# Nanobody substitutions against a Nitrosopumilus output domain-containing protein

A methionine near the end of a helix lay in the middle of the site on this target, a Nitrosopumilus output domain-containing protein from Nitrosotenuis. Hydrophobic and charged side chains, also on helices, surrounded it. All structures and outcomes here were computed, not measured, so every effect on binding is a prediction.

Target sequence: MDTENNAKRALLAFAVESTLLRMGKPVYEKVTSKLEKDYNCYIPDCQENPEFLKRVLQDIFGDAYDDIINEIRTELGEFISQKYFDDFIKTLAR

Starting nanobody (VHH): QVQLVESGGGLVQAGGSLRLSCAASRYDSSFKPMAWFRRAPGKEREFVAAIYLYIDIAYYADSVKGRFTISRDHAKNTVSLQMNSLRPEDTAVYYCAISRSLNYGLTVSTINYWGQGTRVTVSA

Co-folded model of the target and the binder:
């Protein structure tokens, strides 16, 4: 795995974690605990298994799910023009 | 566009309780925390409590923690503030508010919409 892929993976995880942390540690911990409990995975793993993150966020946020995805998109900013990040957001939005 | 209407204020003796309500006219596509702020005479508005409606996670100012409870009524699109063990220093106009962002650290500058306020007076 080259250095550029590791950097993209780290940025993706940061965008997700940063979005959740803006709502406080209790919200962040609710998401990370459910990922660990249900799928034995962590937010940095979300690139490999975006469906796990999608399911957890849908369960926790319900009708607000689309708003959370839009906030993650905003956190990614200009990087959304790159296929790697665009594909990730599209997978969550499907 | 969002209109917030508070109710439930009044006069109560120290140690007593009051329940405030806030009705919002439109919630379309907004997932922002709803909050209560208050303004005591001669002071600036200060944060009291906030709630993220869909996930029922709430935050409180230290001065009210354990005495006040913010909650929502799922059926009525309303937010309530149950105020117990009231003290004279809780005397203020209480405002319902909606944040402009997802951020949980609410200050007056982070609020997008304000209600007109409801007065609470706590007598000794």

Numbering is sequential along each chain and follows no antibody scheme. At the start, the binder's CDR1 laid F31 against target A64, D67 and I68. CDR2 covered target M23, P26, V27, I60 and F61, while CDR3 met target R22, M23, G24 and E71. Each variant made one substitution in the running best.

## L102M

The prediction for L102M, in CDR3, was a gain in binding. Leucine had rested on target M23 and E71, and methionine kept both while also reaching T19 and R22. Its longer, unbranched side chain probably followed the helix surface more closely. The substitution was carried forward.

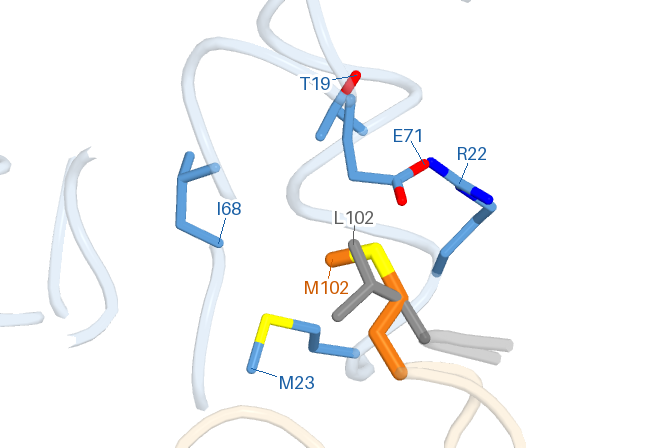
L102M with target T19, R22, M23, I68 and E71, showing the old side chain in gray, the new one in orange and the target's residues in blue. The close-ups each come from a single predicted structure, whose polar contacts are dashed; the text counts only contacts that most of the models share.

## Y59W

With Y59W in CDR2, the interface was predicted to bind worse. Tyrosine had hydrogen-bonded to the backbone of target M23 and leaned on P26, whereas tryptophan found no lasting contact. Binder Y52 picked up a bond to the M23 backbone and contact with target V27, and binder N103 bonded to target R22, but these apparently did not compensate. Y59 stayed.

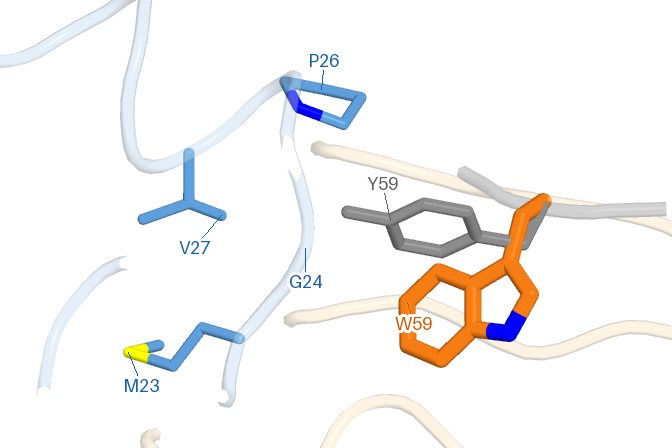
Y59W beside target M23, G24, P26 and V27.

## Y104K

Compared with the running best, Y104K in CDR3 produced far looser predicted binding. Lysine kept the backbone-to-backbone hydrogen bond with target R22 and the packing against M23 and G24, so the contacts did not explain the drop. A flexible, charged chain may have covered this patch less well than a flat ring. Y104 was retained.

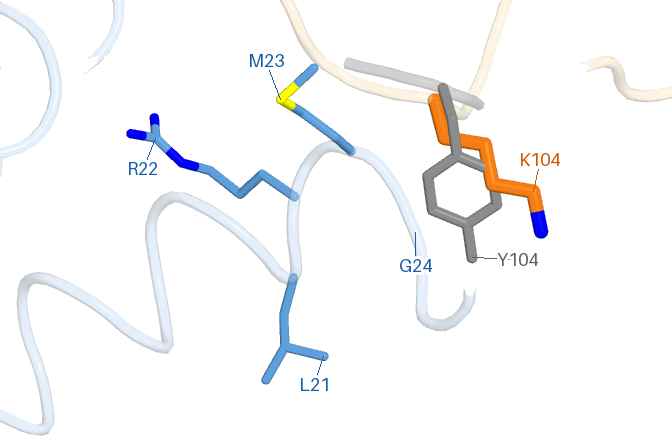
Y104K beside target L21, R22, M23 and G24.

## F31I

There was reason to expect stronger binding from F31I, in CDR1. In the running best, phenylalanine touched only target D67, while isoleucine reached M23 and E71 as well. The compact, branched side chain seemed to fit better between the methionine and the acidic helix face. I31 joined M102 in the running best.

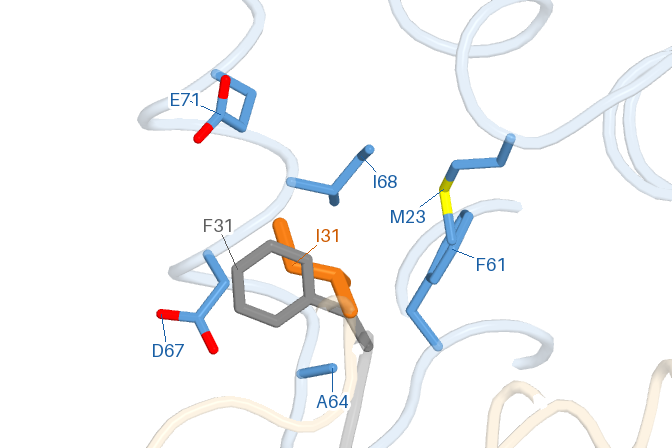
F31I among target M23, F61, A64, D67, I68 and E71.

## N103G

Predicted affinity went down with N103G, in CDR3. Asparagine had lain against target R22, which glycine only grazed. Removing the side chain probably cost packing and may also have made the loop more mobile. The substitution was dropped.

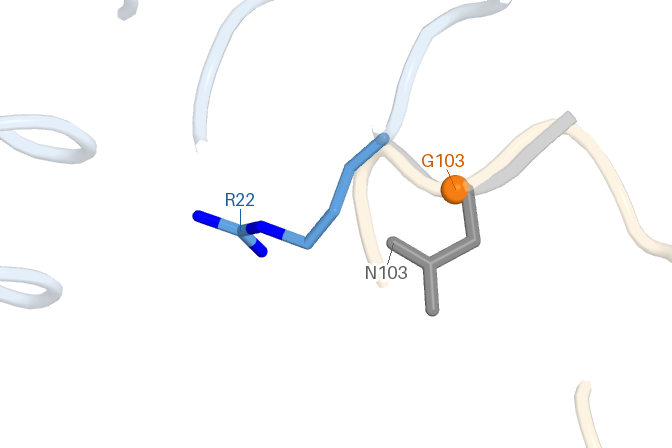
N103G next to target R22.

## Y54F

Y54F, in CDR2, gave a binder modelled as tighter than the running best. Tyrosine had sat against target D63, but phenylalanine settled on the hydrophobic group of M23, I60 and F61. Burying a hydroxyl without a partner is costly, so its removal plausibly let the ring move in. Binder I55 traded target F61 for K30, and binder I31 lost target M23. F54 was carried forward.

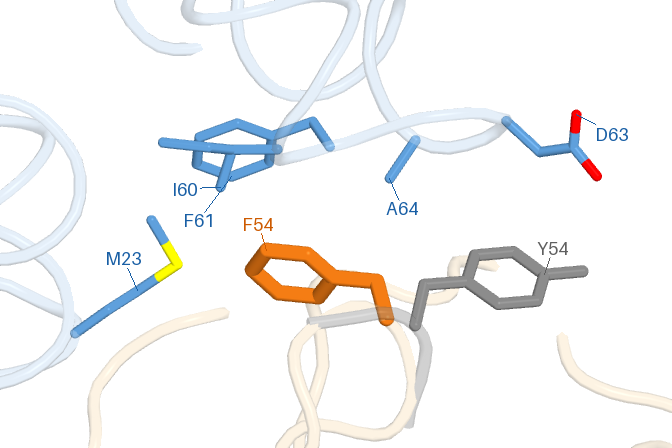
Y54F with target M23, I60, F61, D63 and A64.

## Y52V

The computed verdict on Y52V, in CDR2, was a large loss of binding. Tyrosine had pressed against target M23, and with valine the binder could not be placed reliably on the target. Valine may have been too short to reach the methionine. Y52 stayed.

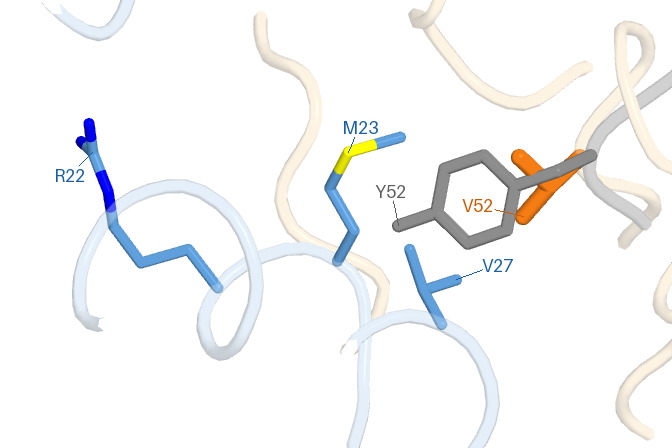
Y52V near target R22, M23 and V27.

## I55L

For the I55L variant, in CDR2, the modelled interface bound worse. Leucine kept target K30 and I60 but lost V27, and neighbouring binder F54 came away from target I60. Since these side chains are the same size, the position of the branch probably mattered. I55 was retained.

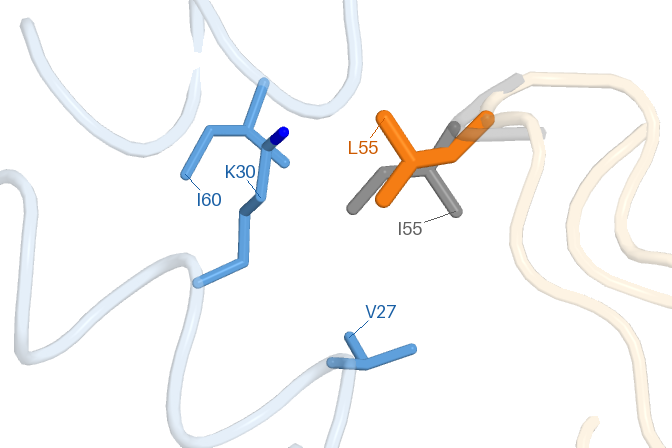
I55L against target V27, K30 and I60.

## F54L

Set against the running best, F54L gave looser predicted binding. Leucine touched target A64 in place of M23, I60 and F61, which suggested that filling this patch took the larger ring. Binder I31 gained target M23 and I68, and binder I55 exchanged target K30 for F61, but binder S29 lost its hydrogen bond to target D67. F54 remained.

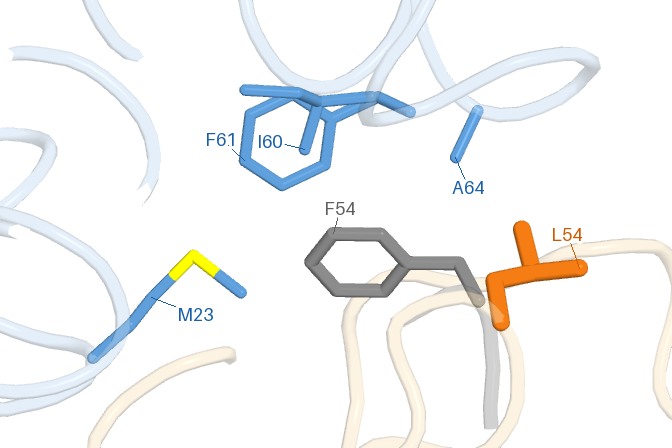
F54L with target M23, I60, F61 and A64.

## I55P

I55P was expected to make binding much weaker. Proline kept target V27, K30 and I60 and even added F61. However, binder F54 lost target M23 and I60, and binder S29 lost its bond to target D67. Proline's constrained backbone may have reshaped CDR2 at the expense of the neighbouring ring. The variant was set aside.

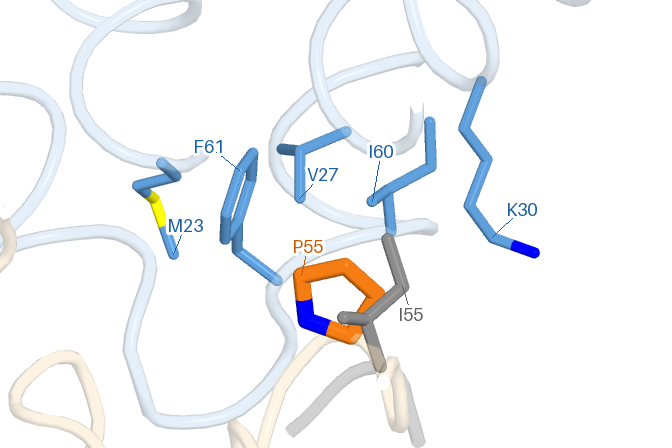
I55P among target M23, V27, K30, I60 and F61.

## S30T

Predicted affinity stayed about level with S30T, in CDR1. Serine had only brushed target A64 and D67, and threonine brushed A64 alone, while binder I55 lost target V27. The position seemed too peripheral for an extra methyl group to matter. The running best kept S30.

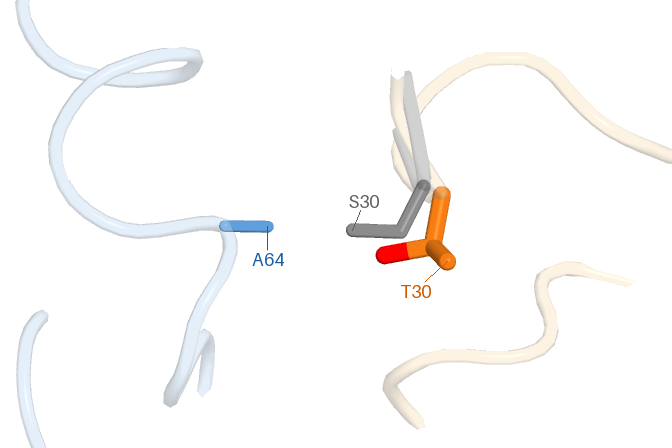
S30T next to target A64.

## N103G alongside I31 and F54

In a binder that now carried I31 and F54, N103G was again predicted to bind more loosely than the running best. Glycine gave up nearly all of asparagine's contact with target R22. Binder Y104 gained packing against that arginine, and binder I55 lost target V27. The repeated result supported a role for the asparagine side chain, which was kept.

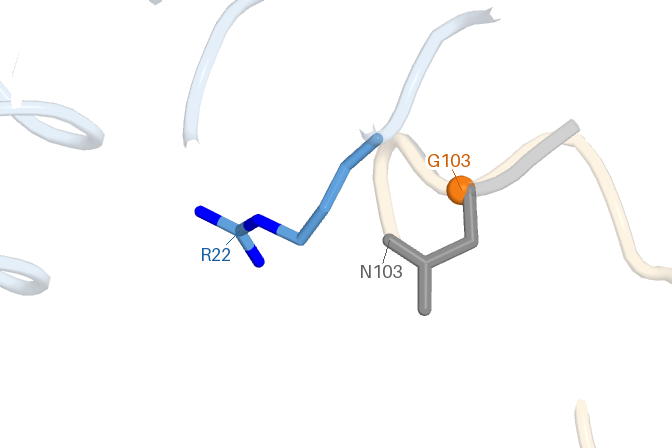
N103G with target R22.

## Y104F

The prediction for Y104F was essentially no change in binding. Phenylalanine preserved the backbone bond to target R22 and the contacts with M23 and G24. Taken with the lysine variant, this suggested that the aromatic ring mattered and its hydroxyl contributed little. Y104 stayed in place.

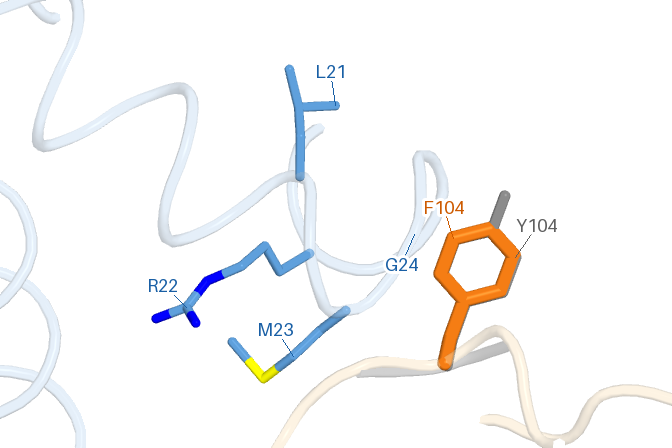
Y104F beside target L21, R22, M23 and G24.

## I57M

With I57M in CDR2, the interface was computed to bind far worse. Isoleucine had covered target P26 and V27, and the variant yielded no trustworthy arrangement of the complex to compare. A stiff, branched side chain may have suited that surface better than a long, flexible one. I57 was retained.

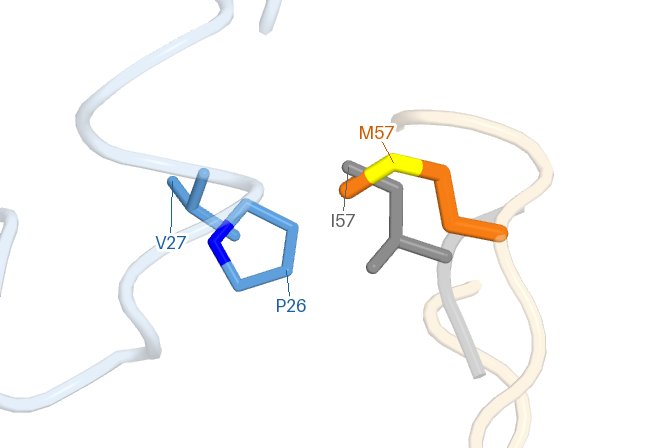
I57M near target P26 and V27.

## Y59E

Relative to the running best, Y59E led to much looser predicted binding. Tyrosine had bonded to the target M23 backbone and rested on P26, but with glutamate the binder's placement was uncertain. A carboxylate offers neither a ring to lay on proline nor a hydrogen-bond donor, which could account for the loss. It was not kept.

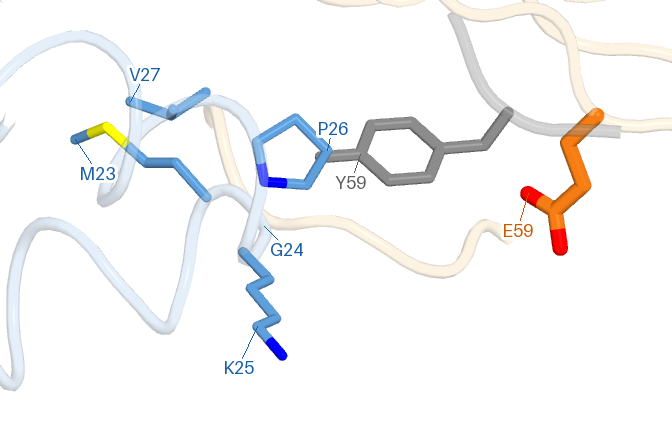
Y59E with target M23, G24, K25, P26 and V27.

## Y52N

There were grounds to expect far weaker binding from Y52N. Where tyrosine had met target M23, asparagine left no dependable model of the contacts. Both a small polar residue and a small hydrophobic one had now fared badly here, pointing to a need for the ring's reach or area. Y52 remained.

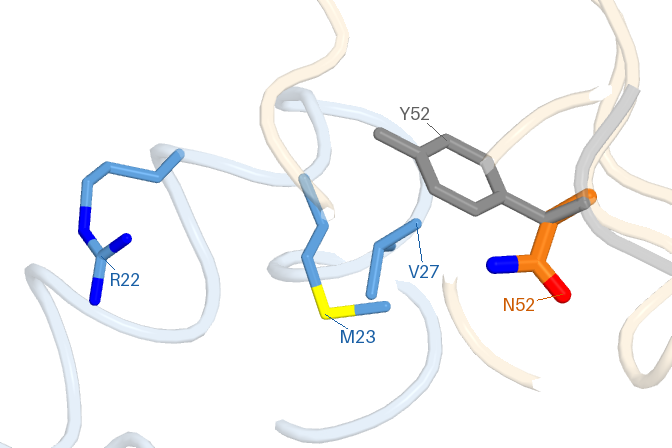
Y52N near target R22, M23 and V27.

## S29Y

Computed affinity was roughly flat for S29Y, in CDR1. Serine's hydrogen bond to target D67 gave way to tyrosine lying against target D63, and binder I55 lost target V27. The new contact may have offset the losses, or this position may simply have contributed little. The running best kept S29.

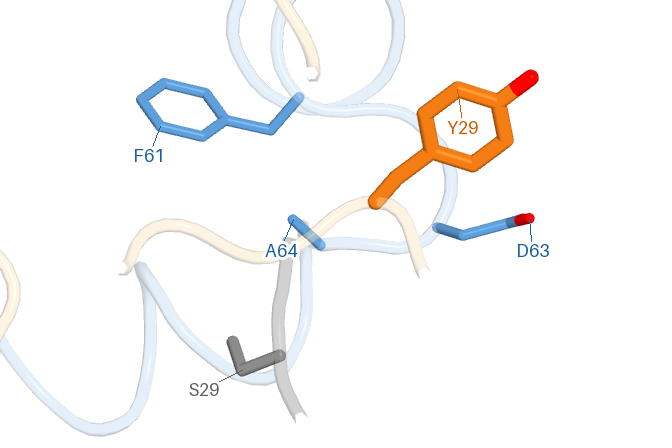
S29Y with target F61, D63 and A64, the old binder laid onto the new pose.

## M102G

M102G left the binder far looser than the running best in the prediction. Methionine had spanned target T19, R22, M23 and E71, and the glycine variant had no well-defined position on the target. As with the leucine comparison, the result suggested that side-chain reach mattered here. M102 was retained.

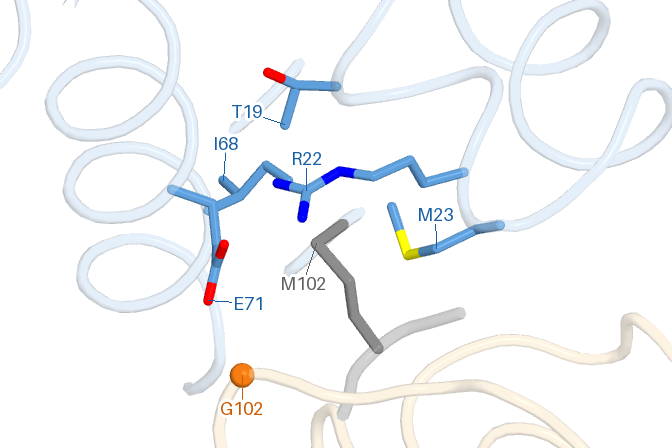
M102G with target T19, R22, M23, I68 and E71, the variant laid onto the earlier design's pose.

## Y59L

The predicted effect of Y59L was a large loss of binding. Leucine held neither the bond to the target M23 backbone nor the contact with P26, and binder I55 lost target V27 and I60. With tryptophan and glutamate also falling short, the position appeared to need tyrosine's particular pairing of ring and hydroxyl. Y59 stayed.

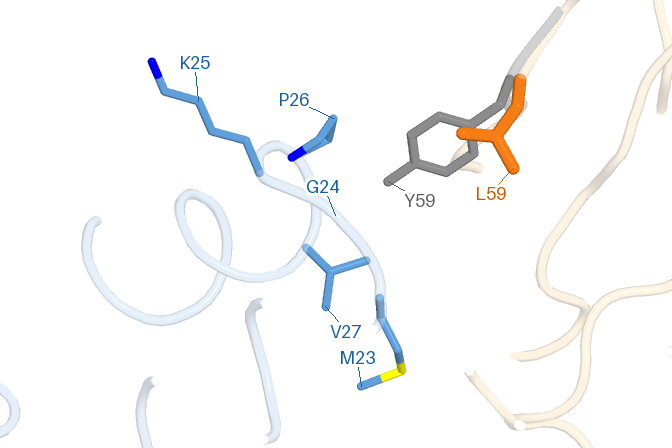
Y59L with target M23, G24, K25, P26 and V27.

## The resulting design

The best design in the series combined F31I, Y54F and L102M. It was predicted to bind far better than the start, and its interface was modelled with confidence. In that model, binder I31 lay against target F61, D67 and E71.

Final sequence: QVQLVESGGGLVQAGGSLRLSCAASRYDSSIKPMAWFRRAPGKEREFVAAIYLFIDIAYYADSVKGRFTISRDHAKNTVSLQMNSLRPEDTAVYYCAISRSMNYGLTVSTINYWGQGTRVTVSA

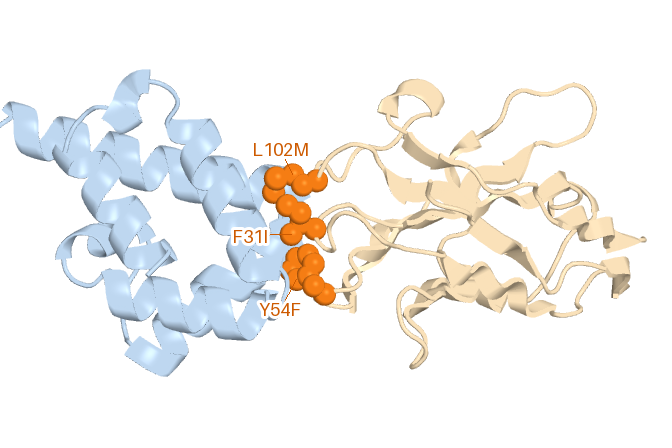
The whole final complex, with the target in pale blue, the binder in pale orange and the side chains that differ from the start as orange spheres.

## What this target wanted from a binder

The predictions favored closely fitted, largely hydrophobic packing around target M23. In CDR2, that meant tyrosine at 52 against the methionine, phenylalanine at 54 on target M23, I60 and F61, and tyrosine at 59 bonding to the M23 backbone. Isoleucines at binder 55 and 57 were preferred over the neighbouring surface formed by target P26, V27, K30 and I60.

In CDR3, the predictions favored a long, flexible methionine at 102, asparagine at 103 against target R22, and either tyrosine or phenylalanine at 104. In CDR1 they preferred isoleucine to phenylalanine at 31, while 29 and 30 tolerated the substitutions tried.

They argued against glycine at binder 102 or 103, lysine at 104, small residues at 52, tyrosine or leucine at 54, proline at 55, and every replacement tried for Y59. Even leucine at 55 and methionine at 57 weakened predicted binding, which suggested that this surface needed a matching side-chain shape as well as hydrophobicity.